The target is an antibiotic biosynthesis monooxygenase from Methylobacteriaceae, and the surface covered by the binder is built mostly from helices, with a loop at either side. It mixes greasy and aromatic side chains with several acidic ones, so it offers both packing surfaces and negative charge. The binder is a nanobody, numbered here sequentially along the chain rather than by an antibody scheme. Both the structures and the outcomes described below were computed; none was measured.

Target sequence: MKSNTRKQVEAEIIRTMAEAQDAGLGDGIEAARRAFPGVPDVVLYECWTNLDTQRTEAWWQTIERTIDVEVIRSALQATGQTPT

Starting binder sequence: QVKLQQSGGGLVQPGGSLRLSCAASESISSAKGVGWYRQAPGNQRELVATILRSGSIFYADSVKGRFTISRDNAKNTVYLQMNNLEPGDTAVYYCNLRKRILGRPSAEYWGQGTQVTVSS

Structure prediction before any mutation:
Amino acid sequence: MKSNTRKQVEAEIIRTMAEAQDAGLGDGIEAARRAFPGVPDVVLYECWTNLDTQRTEAWWQTIERTIDVEVIRSALQATGQTPT
Amino acid sequence: QVKLQQSGGGLVQPGGSLRLSCAASESISSAKGVGWYRQAPGNQRELVATILRSGSIFYADSVKGRFTISRDNAKNTVYLQMNNLEPGDTAVYYCNLRKRILGRPSAEYWGQGTQVTVSS
Repeated sequence: MKSNTRKQVEAEIIRTMAEAQDAGLGDGIEAARRAFPGVPDVVLYECWTNLDTQRTEAWWQTIERTIDVEVIRSALQATGQTPT
Repeated sequence: QVKLQQSGGGLVQPGGSLRLSCAASESISSAKGVGWYRQAPGNQRELVATILRSGSIFYADSVKGRFTISRDNAKNTVYLQMNNLEPGDTAVYYCNLRKRILGRPSAEYWGQGTQVTVSS
């Protein structure tokens, strides 16, 4: 079981990576290294993989929600066009 | 389905060098990451080195300065150059590839493993 302090630091690393990604600054690894210079590479990589998993899952749920707008989907199928 | 063909490995004396190769059946240039893990008997599989699509590289502290990961995108191959080998490097080494697949968060693919033995 991770300590609250470890969980807090890992959350800050992930937030730093996420903010850099949202700003179009690549994968966020350099931003995290600058902000947390004493963190071992294995921890940074684990944080990155956790963020990547979270964002992939959120993206997938967004796709599922979009597909589940079934009324709109059905109407668009009748026209043969994809949603805009 | 990505297939990973590993080569290299074997028995070497302390201080020796080996180069591991892992050829992928699909393009590695679009993979999220490719790399190497190892597992000694009785231990958990641990990261050795990985290189991300962006070019960012990670090494376990125990191998920094001795091991070098590289890739050749044209050959769909990732390499691990292992120098100054120590008995503690004895393990089965696995090639790993992380890939986004449609409809799934991500997928990991593993090679069959190759034994590296550093005899004292």

On the target, Ile29, Val42, Tyr45, Trp48, Trp59 and Trp60 supplied the apolar and aromatic patches, while Asp27, Glu30, Asp41 and Asp52 supplied the acids. In the starting model, the binder's second loop (CDR2) lay over Ile29, Asp41 and Tyr45, with Phe58 making the broadest contact. Lys32 in CDR1 paired with Asp52, Lys64 in the framework paired with Asp41, and the long CDR3 reached Thr49 and Thr56.

## Step 1: L52Y, S56A, Y59H, R98H

Three of these replacements fell in CDR2 and one in CDR3. Leu52 packed against target Trp48, Ser56 hydrogen-bonded to Asp27 and touched Ile29, Tyr59 made a backbone hydrogen bond to Asp41, and Arg98 lay against Thr49. The combined variant was a poorer predicted binder than the starting design, which was kept. The model gave no reliable placement for the new side chains. Alanine cannot replace serine's side-chain hydrogen bond, which may have contributed, but the four effects cannot be separated.

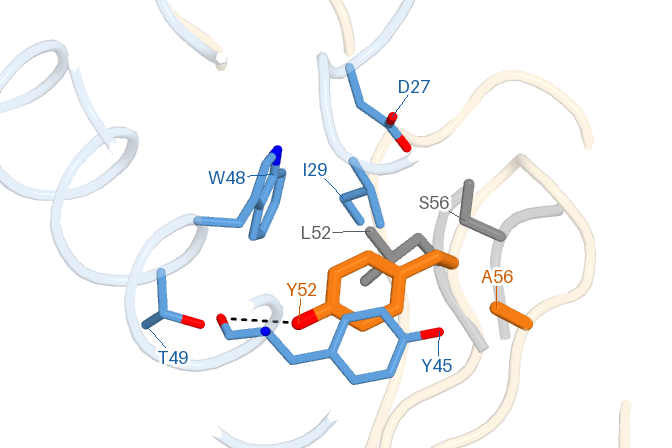
L52Y and S56A in close-up, with the old side chains gray, the new ones orange, and target Asp27, Ile29, Tyr45, Trp48 and Thr49 blue. These views use one predicted model apiece and draw its polar contacts as dashes; the text follows the consensus of the predictions, so the two can differ.

## Step 2: F58Y

Phe58, in CDR2, packed on target Ile29, Asp41, Leu44 and Tyr45. Tyrosine keeps the aromatic ring and adds a hydroxyl group. On its own, this replacement was predicted to be harmful, and Phe58 stayed. The variant's binding position was too uncertain to yield contacts, so nothing in the model explains why so small a change should have cost anything.

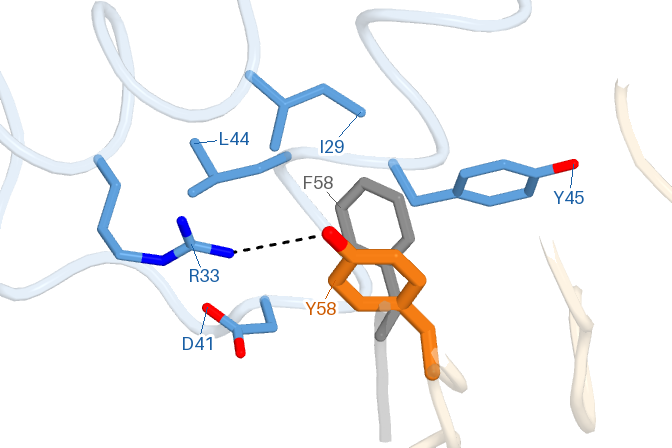
F58Y in close-up, with target Ile29, Arg33, Asp41, Leu44 and Tyr45.

## Step 3: K32N

Lys32, in CDR1, formed a salt bridge with target Asp52 and a hydrogen bond to Thr56. Asparagine is shorter and uncharged. The variant was a poorer predicted binder, so the lysine was retained. Although no trustworthy new contacts were available, the likely reason is the loss of positive charge opposite Asp52.

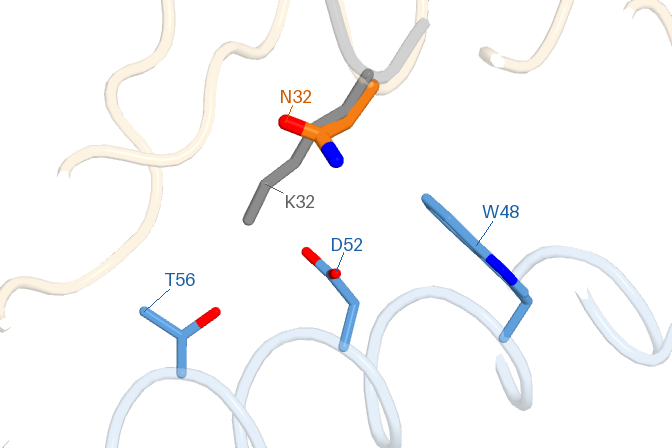
K32N laid onto the earlier design's pose, with target Trp48, Asp52 and Thr56.

## Step 4: L52D, I57R, R100L, P105R

This step changed two CDR2 and two CDR3 positions. Leu52 packed on target Trp48, Ile57 gave a backbone hydrogen bond to Arg33, Arg100 only grazed Asp52 and Thr56, and Pro105 rested on Thr56. Together the replacements were predicted to be harmful, and none was carried forward. The variant's pose was not dependable. Placing a charged aspartate where leucine had met a tryptophan probably suited the surface badly, though the other three changes may share the blame.

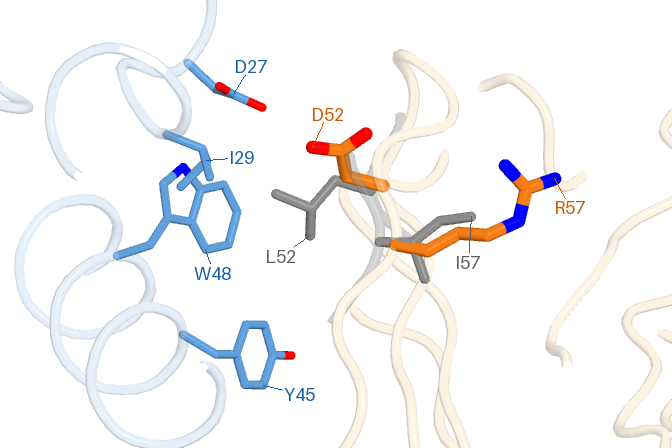
L52D and I57R laid onto the earlier design's pose, with target Asp27, Ile29, Tyr45 and Trp48.

## Step 5: R104I

Arg104, in CDR3, made only slight contact with target Thr56. Isoleucine removes its charge and leaves a compact, greasy side chain. This single replacement was predicted to be helpful, and the design carrying it became the best design so far. Ile104 packed on Trp59 and Trp60, a plausible source of the gain, since an apolar side chain suits an aromatic patch. Elsewhere, Lys32 gained contact with Trp48, Leu52 with Ile29, and binder Tyr37 hydrogen-bonded to Tyr45, while Ser56 lost its hydrogen bond to Asp27.

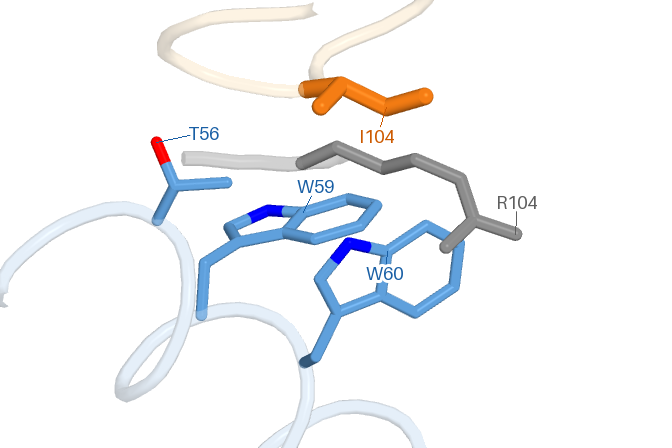
R104I, with the old binder laid onto the new pose, beside target Thr56, Trp59 and Trp60.

## Step 6: L52F, R98F, P105K, S106T

In the best design so far, Leu52 packed on target Ile29 and Trp48. Arg98 packed on Trp48 and Thr49 and formed a salt bridge with Asp52, Pro105 touched Thr56 and Trp59, and Ser106 hydrogen-bonded to Asp52 and, through its backbone, to Thr56. With all four replaced, the variant was a much poorer predicted binder and was set aside. Its contacts could not be read with confidence. Phenylalanine at 98 cannot pair with Asp52 as arginine did, which may account for part of the large loss.

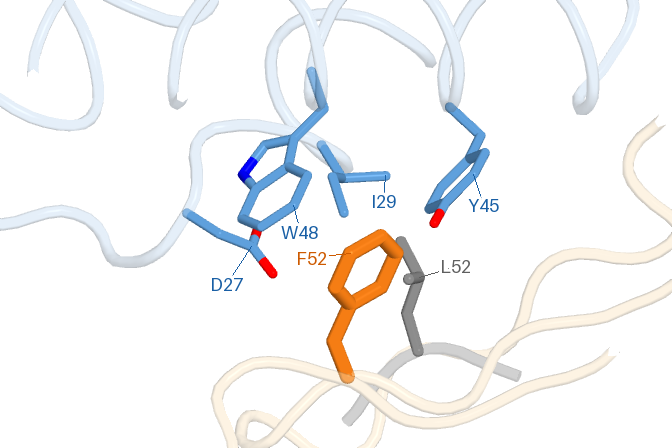
L52F in close-up, with target Asp27, Ile29, Tyr45 and Trp48.

## Step 7: L52V, S54V, S56N, F58Y

All four positions lie in CDR2. Leu52 packed on target Ile29 and Trp48, Ser54 hydrogen-bonded to Asp27, Ser56 brushed Ile29, and Phe58 covered Ile29, Asp41 and Tyr45. The combination was predicted to be harmful, leaving the best design so far unchanged. This time the contacts were readable: Val52 met only Tyr45, residues 54 and 56 had no lasting contact, and Tyr58 kept Ile29 and Asp41 but lost Tyr45. Valine's shorter side chain may explain the lost contact with Trp48, but the overall cost belongs to the group.

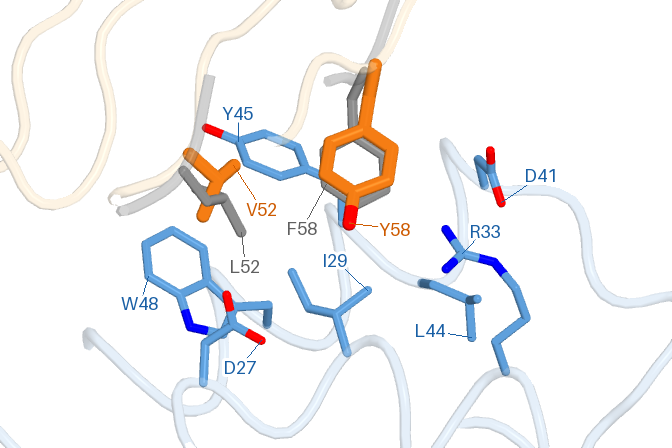
F58Y and L52V in close-up, with target Asp27, Ile29, Arg33, Asp41, Leu44, Tyr45 and Trp48.

## Step 8: T50V, R98K, L102V, I104L

Thr50, in CDR2, packed on target Tyr45. In CDR3, Arg98 packed on Trp48 and Thr49 and paired with Asp52, Leu102 grazed Trp59, and Ile104 packed on Trp59 and Trp60. Taken together, these replacements were predicted to be harmless, with no real gain, so none was adopted. Val50 kept Tyr45, but Lys98 barely met Tyr45 and Leu104 only skimmed Thr56. Ser56 regained its hydrogen bond to Asp27, and the backbone of Ile57 one to Arg33. These exchanges do not clearly explain the level result.

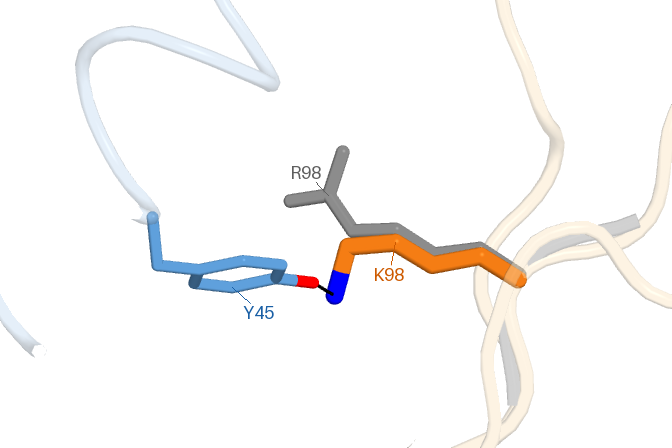
R98K, with the old binder laid onto the new pose, beside target Tyr45.

## Step 9: G33N, L102P, G103A, I104P

Gly33, in CDR1, had no steady contact with the target. In CDR3, Leu102 grazed Trp59, the backbone of Gly103 hydrogen-bonded to Trp59, and Ile104 packed on Trp59 and Trp60. The four replacements made a far poorer predicted binder, and the earlier residues stayed. No convincing pose emerged. Two prolines would be expected to stiffen CDR3, a possible reason for the damage, though no single change can be held responsible.

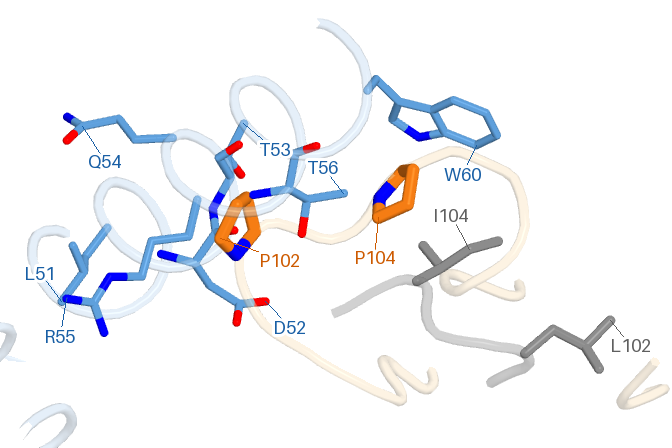
I104P and L102P laid onto the earlier design's pose, with target Leu51, Asp52, Thr53, Gln54, Arg55, Thr56 and Trp60.

## Step 10: L52M

Leu52 still packed on target Ile29 and Trp48. Methionine is likewise apolar, but its side chain is longer and unbranched. Alone, the replacement was predicted to be helpful, and it was carried forward alongside Ile104. Met52 kept both contacts and added Tyr45, so its extra length and flexibility probably let it cover more of this greasy patch.

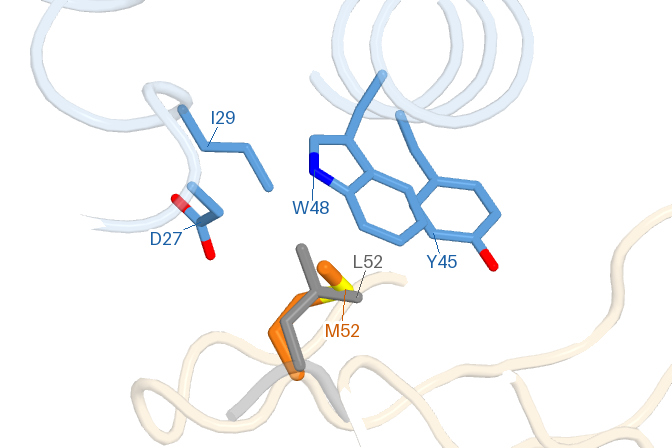
L52M in close-up, with target Asp27, Ile29, Tyr45 and Trp48.

## Step 11: T50L, M52Y, S56H, R98T

Thr50 packed on target Tyr45, and Met52 on Ile29, Tyr45 and Trp48. Ser56 lightly touched Glu30 and Arg33, while Arg98 packed on Trp48 and Thr49, paired with Asp52 and hydrogen-bonded to Thr53. Replacing all four was predicted to be severely harmful, and the best design so far stood. The new arrangement could not be modelled with confidence. Threonine cannot supply arginine's charge to Asp52, a likely but unisolated part of the loss.

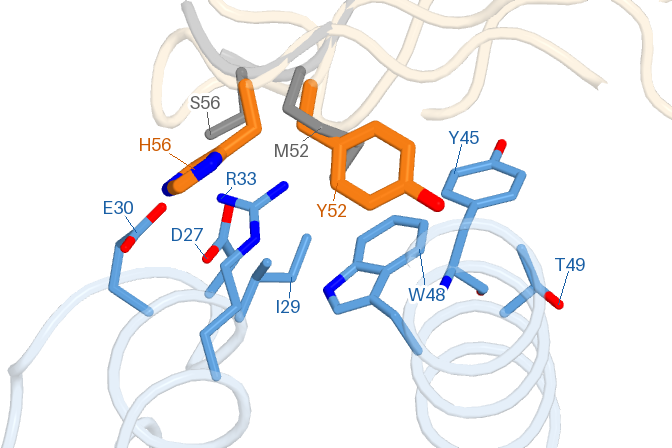
M52Y and S56H laid onto the earlier design's pose, with target Asp27, Ile29, Glu30, Arg33, Tyr45, Trp48 and Thr49.

## Step 12: K32I, G103R, I104R, S106R

Lys32 packed on target Trp48 and paired with Asp52. Gly103 slightly touched Trp59, Ile104 packed on Trp59 and Trp60, and Ser106 hydrogen-bonded to Asp52 and, through its backbone, to Thr56. The variant was a far poorer predicted binder and was not kept. Its contacts were too uncertain to interpret. I104R put back the arginine that isoleucine had replaced in step 5, so losing an apolar contact with the tryptophans is one plausible factor among four changes.

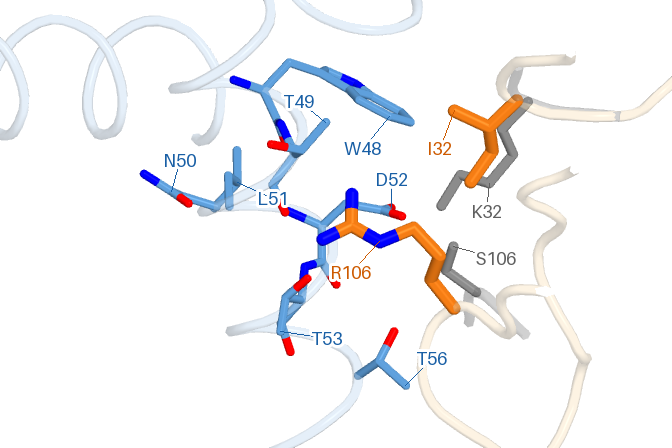
S106R and K32I laid onto the earlier design's pose, with target Trp48, Thr49, Asn50, Leu51, Asp52, Thr53 and Thr56.

## Step 13: P105E

Pro105, in CDR3, packed on target Thr56 and Trp59. Glutamate exchanges a compact, apolar ring for a negatively charged chain. By itself, this was predicted to be harmful, and proline remained. Glu105 kept Thr56 but lost Trp59, perhaps because a charged side chain suits that aromatic surface less well. New backbone hydrogen bonds from Ile57 to Arg33 and from Tyr59 to Asp41 did not rescue the prediction.

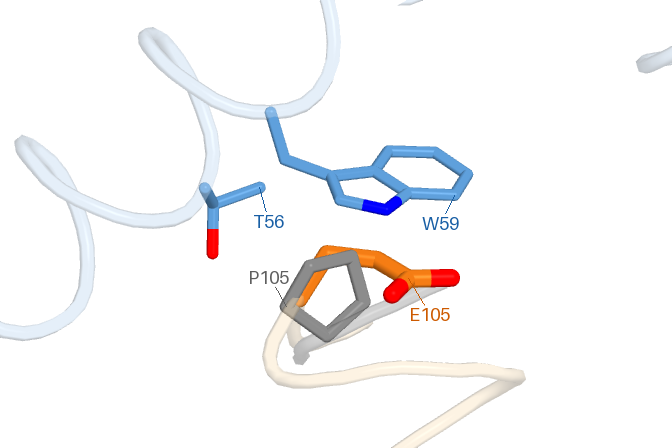
P105E, with the old binder laid onto the new pose, beside target Thr56 and Trp59.

## Step 14: T50V, S56D, F58Y, G103Y

Thr50 packed on target Tyr45, Ser56 lightly touched Glu30 and Arg33, Phe58 packed on Ile29, Asp41 and Tyr45, and Gly103 grazed Trp59. The combined variant was a far better predicted binder, and all four replacements were carried forward. Val50 kept Tyr45, and Tyr103 still only grazed Trp59. Asp56 sat near Glu30, an unfavorable pairing of like charges. Tyr58 touched Ile29, Arg33 and Asp41 and hydrogen-bonded to Glu30; its added polarity may have helped, although F58Y had failed alone in step 2. No variant shows which change, or which pairing, produced the gain.

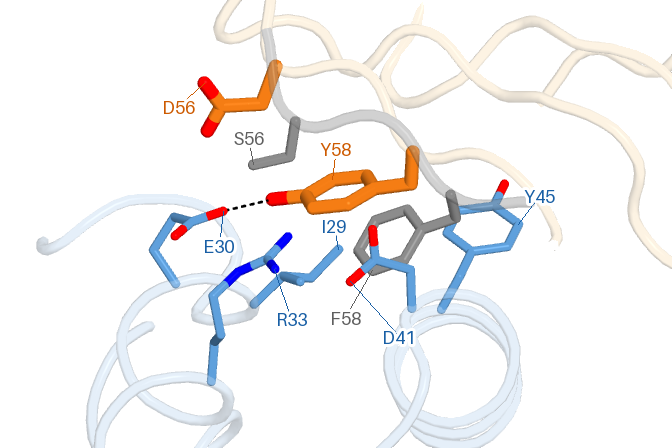
F58Y and S56D in close-up, with target Ile29, Glu30, Arg33, Asp41 and Tyr45.

## Step 15: R53E

Arg53, in CDR2, had no steady contact with the target. Glutamate reverses its charge. The replacement was predicted to be harmless but brought no improvement, so arginine stayed. Glu53 also made no lasting contact, which fits the lack of effect.

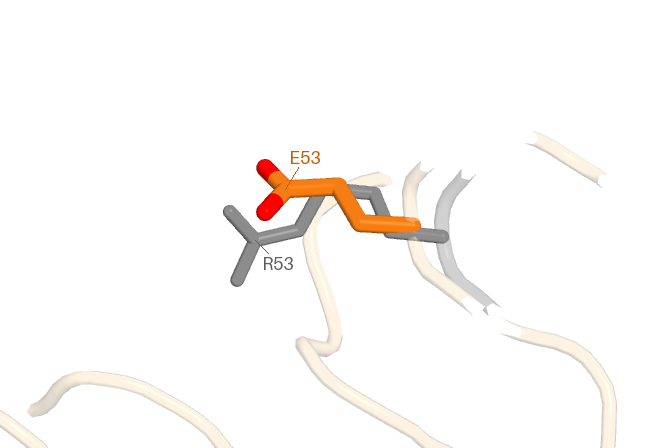
R53E in close-up, with no target residue near enough to be drawn.

## Step 16: S30N

Ser30, in CDR1, likewise lacked a steady target contact. Asparagine is somewhat larger but still polar and uncharged. The prediction was essentially unchanged, and serine was retained. Asn30 remained clear of the target, consistent with a position that has little direct part in binding.

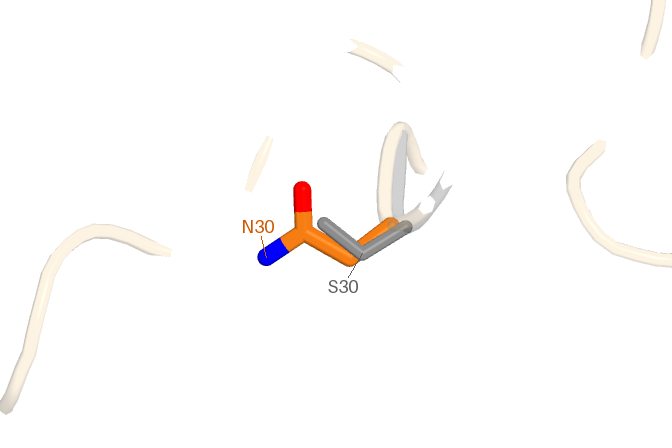
S30N in close-up, with no target residue near enough to be drawn.

## The final design and what the target favors

The overall best was the design from step 14, carrying T50V, L52M, S56D, F58Y, G103Y and R104I. It was a far better predicted binder than the start, with a confidently modelled interface.

Final binder sequence: QVKLQQSGGGLVQPGGSLRLSCAASESISSAKGVGWYRQAPGNQRELVAVIMRSGDIYYADSVKGRFTISRDNAKNTVYLQMNNLEPGDTAVYYCNLRKRILYIPSAEYWGQGTQVTVSS

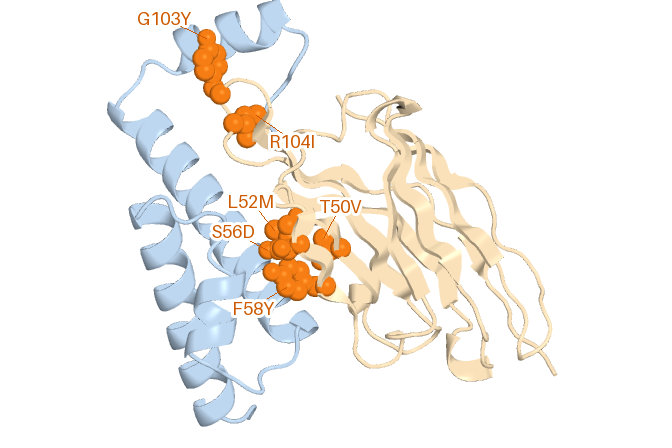
The whole final complex, with the target pale blue, the binder pale orange, and the side chains that differ from the start shown as orange spheres.

The predictions favored a binder that matched apolar side chains to the target's greasy patches and positive charge to its acids. At position 52, methionine over Ile29, Tyr45 and Trp48 did best; aspartate, valine and the aromatic residues appeared only in losing combinations. At 104, isoleucine against Trp59 and Trp60 was the clearest gain, while arginine and proline were poor prospects. Leucine there was tolerated in company. Proline at 105 was worth keeping, since every charged substitute accompanied a loss and glutamate failed alone.

Lys32 was best left in place opposite Asp52. Arg98 also served that acid, though lysine was tolerated within a neutral group. Lys64 faced Asp41 throughout and was never varied. Ser106 contacted Asp52, and its replacements occurred only in heavily losing groups.

Advice on positions 50, 56, 58 and 103 must stay tentative. Valine, aspartate, tyrosine and tyrosine succeeded there together, yet tyrosine at 58 failed alone and aspartate at 56 lay near Glu30. They are best treated as a set until separated. Positions 30 and 53, which lacked steady contact, offered little to gain from the changes tried.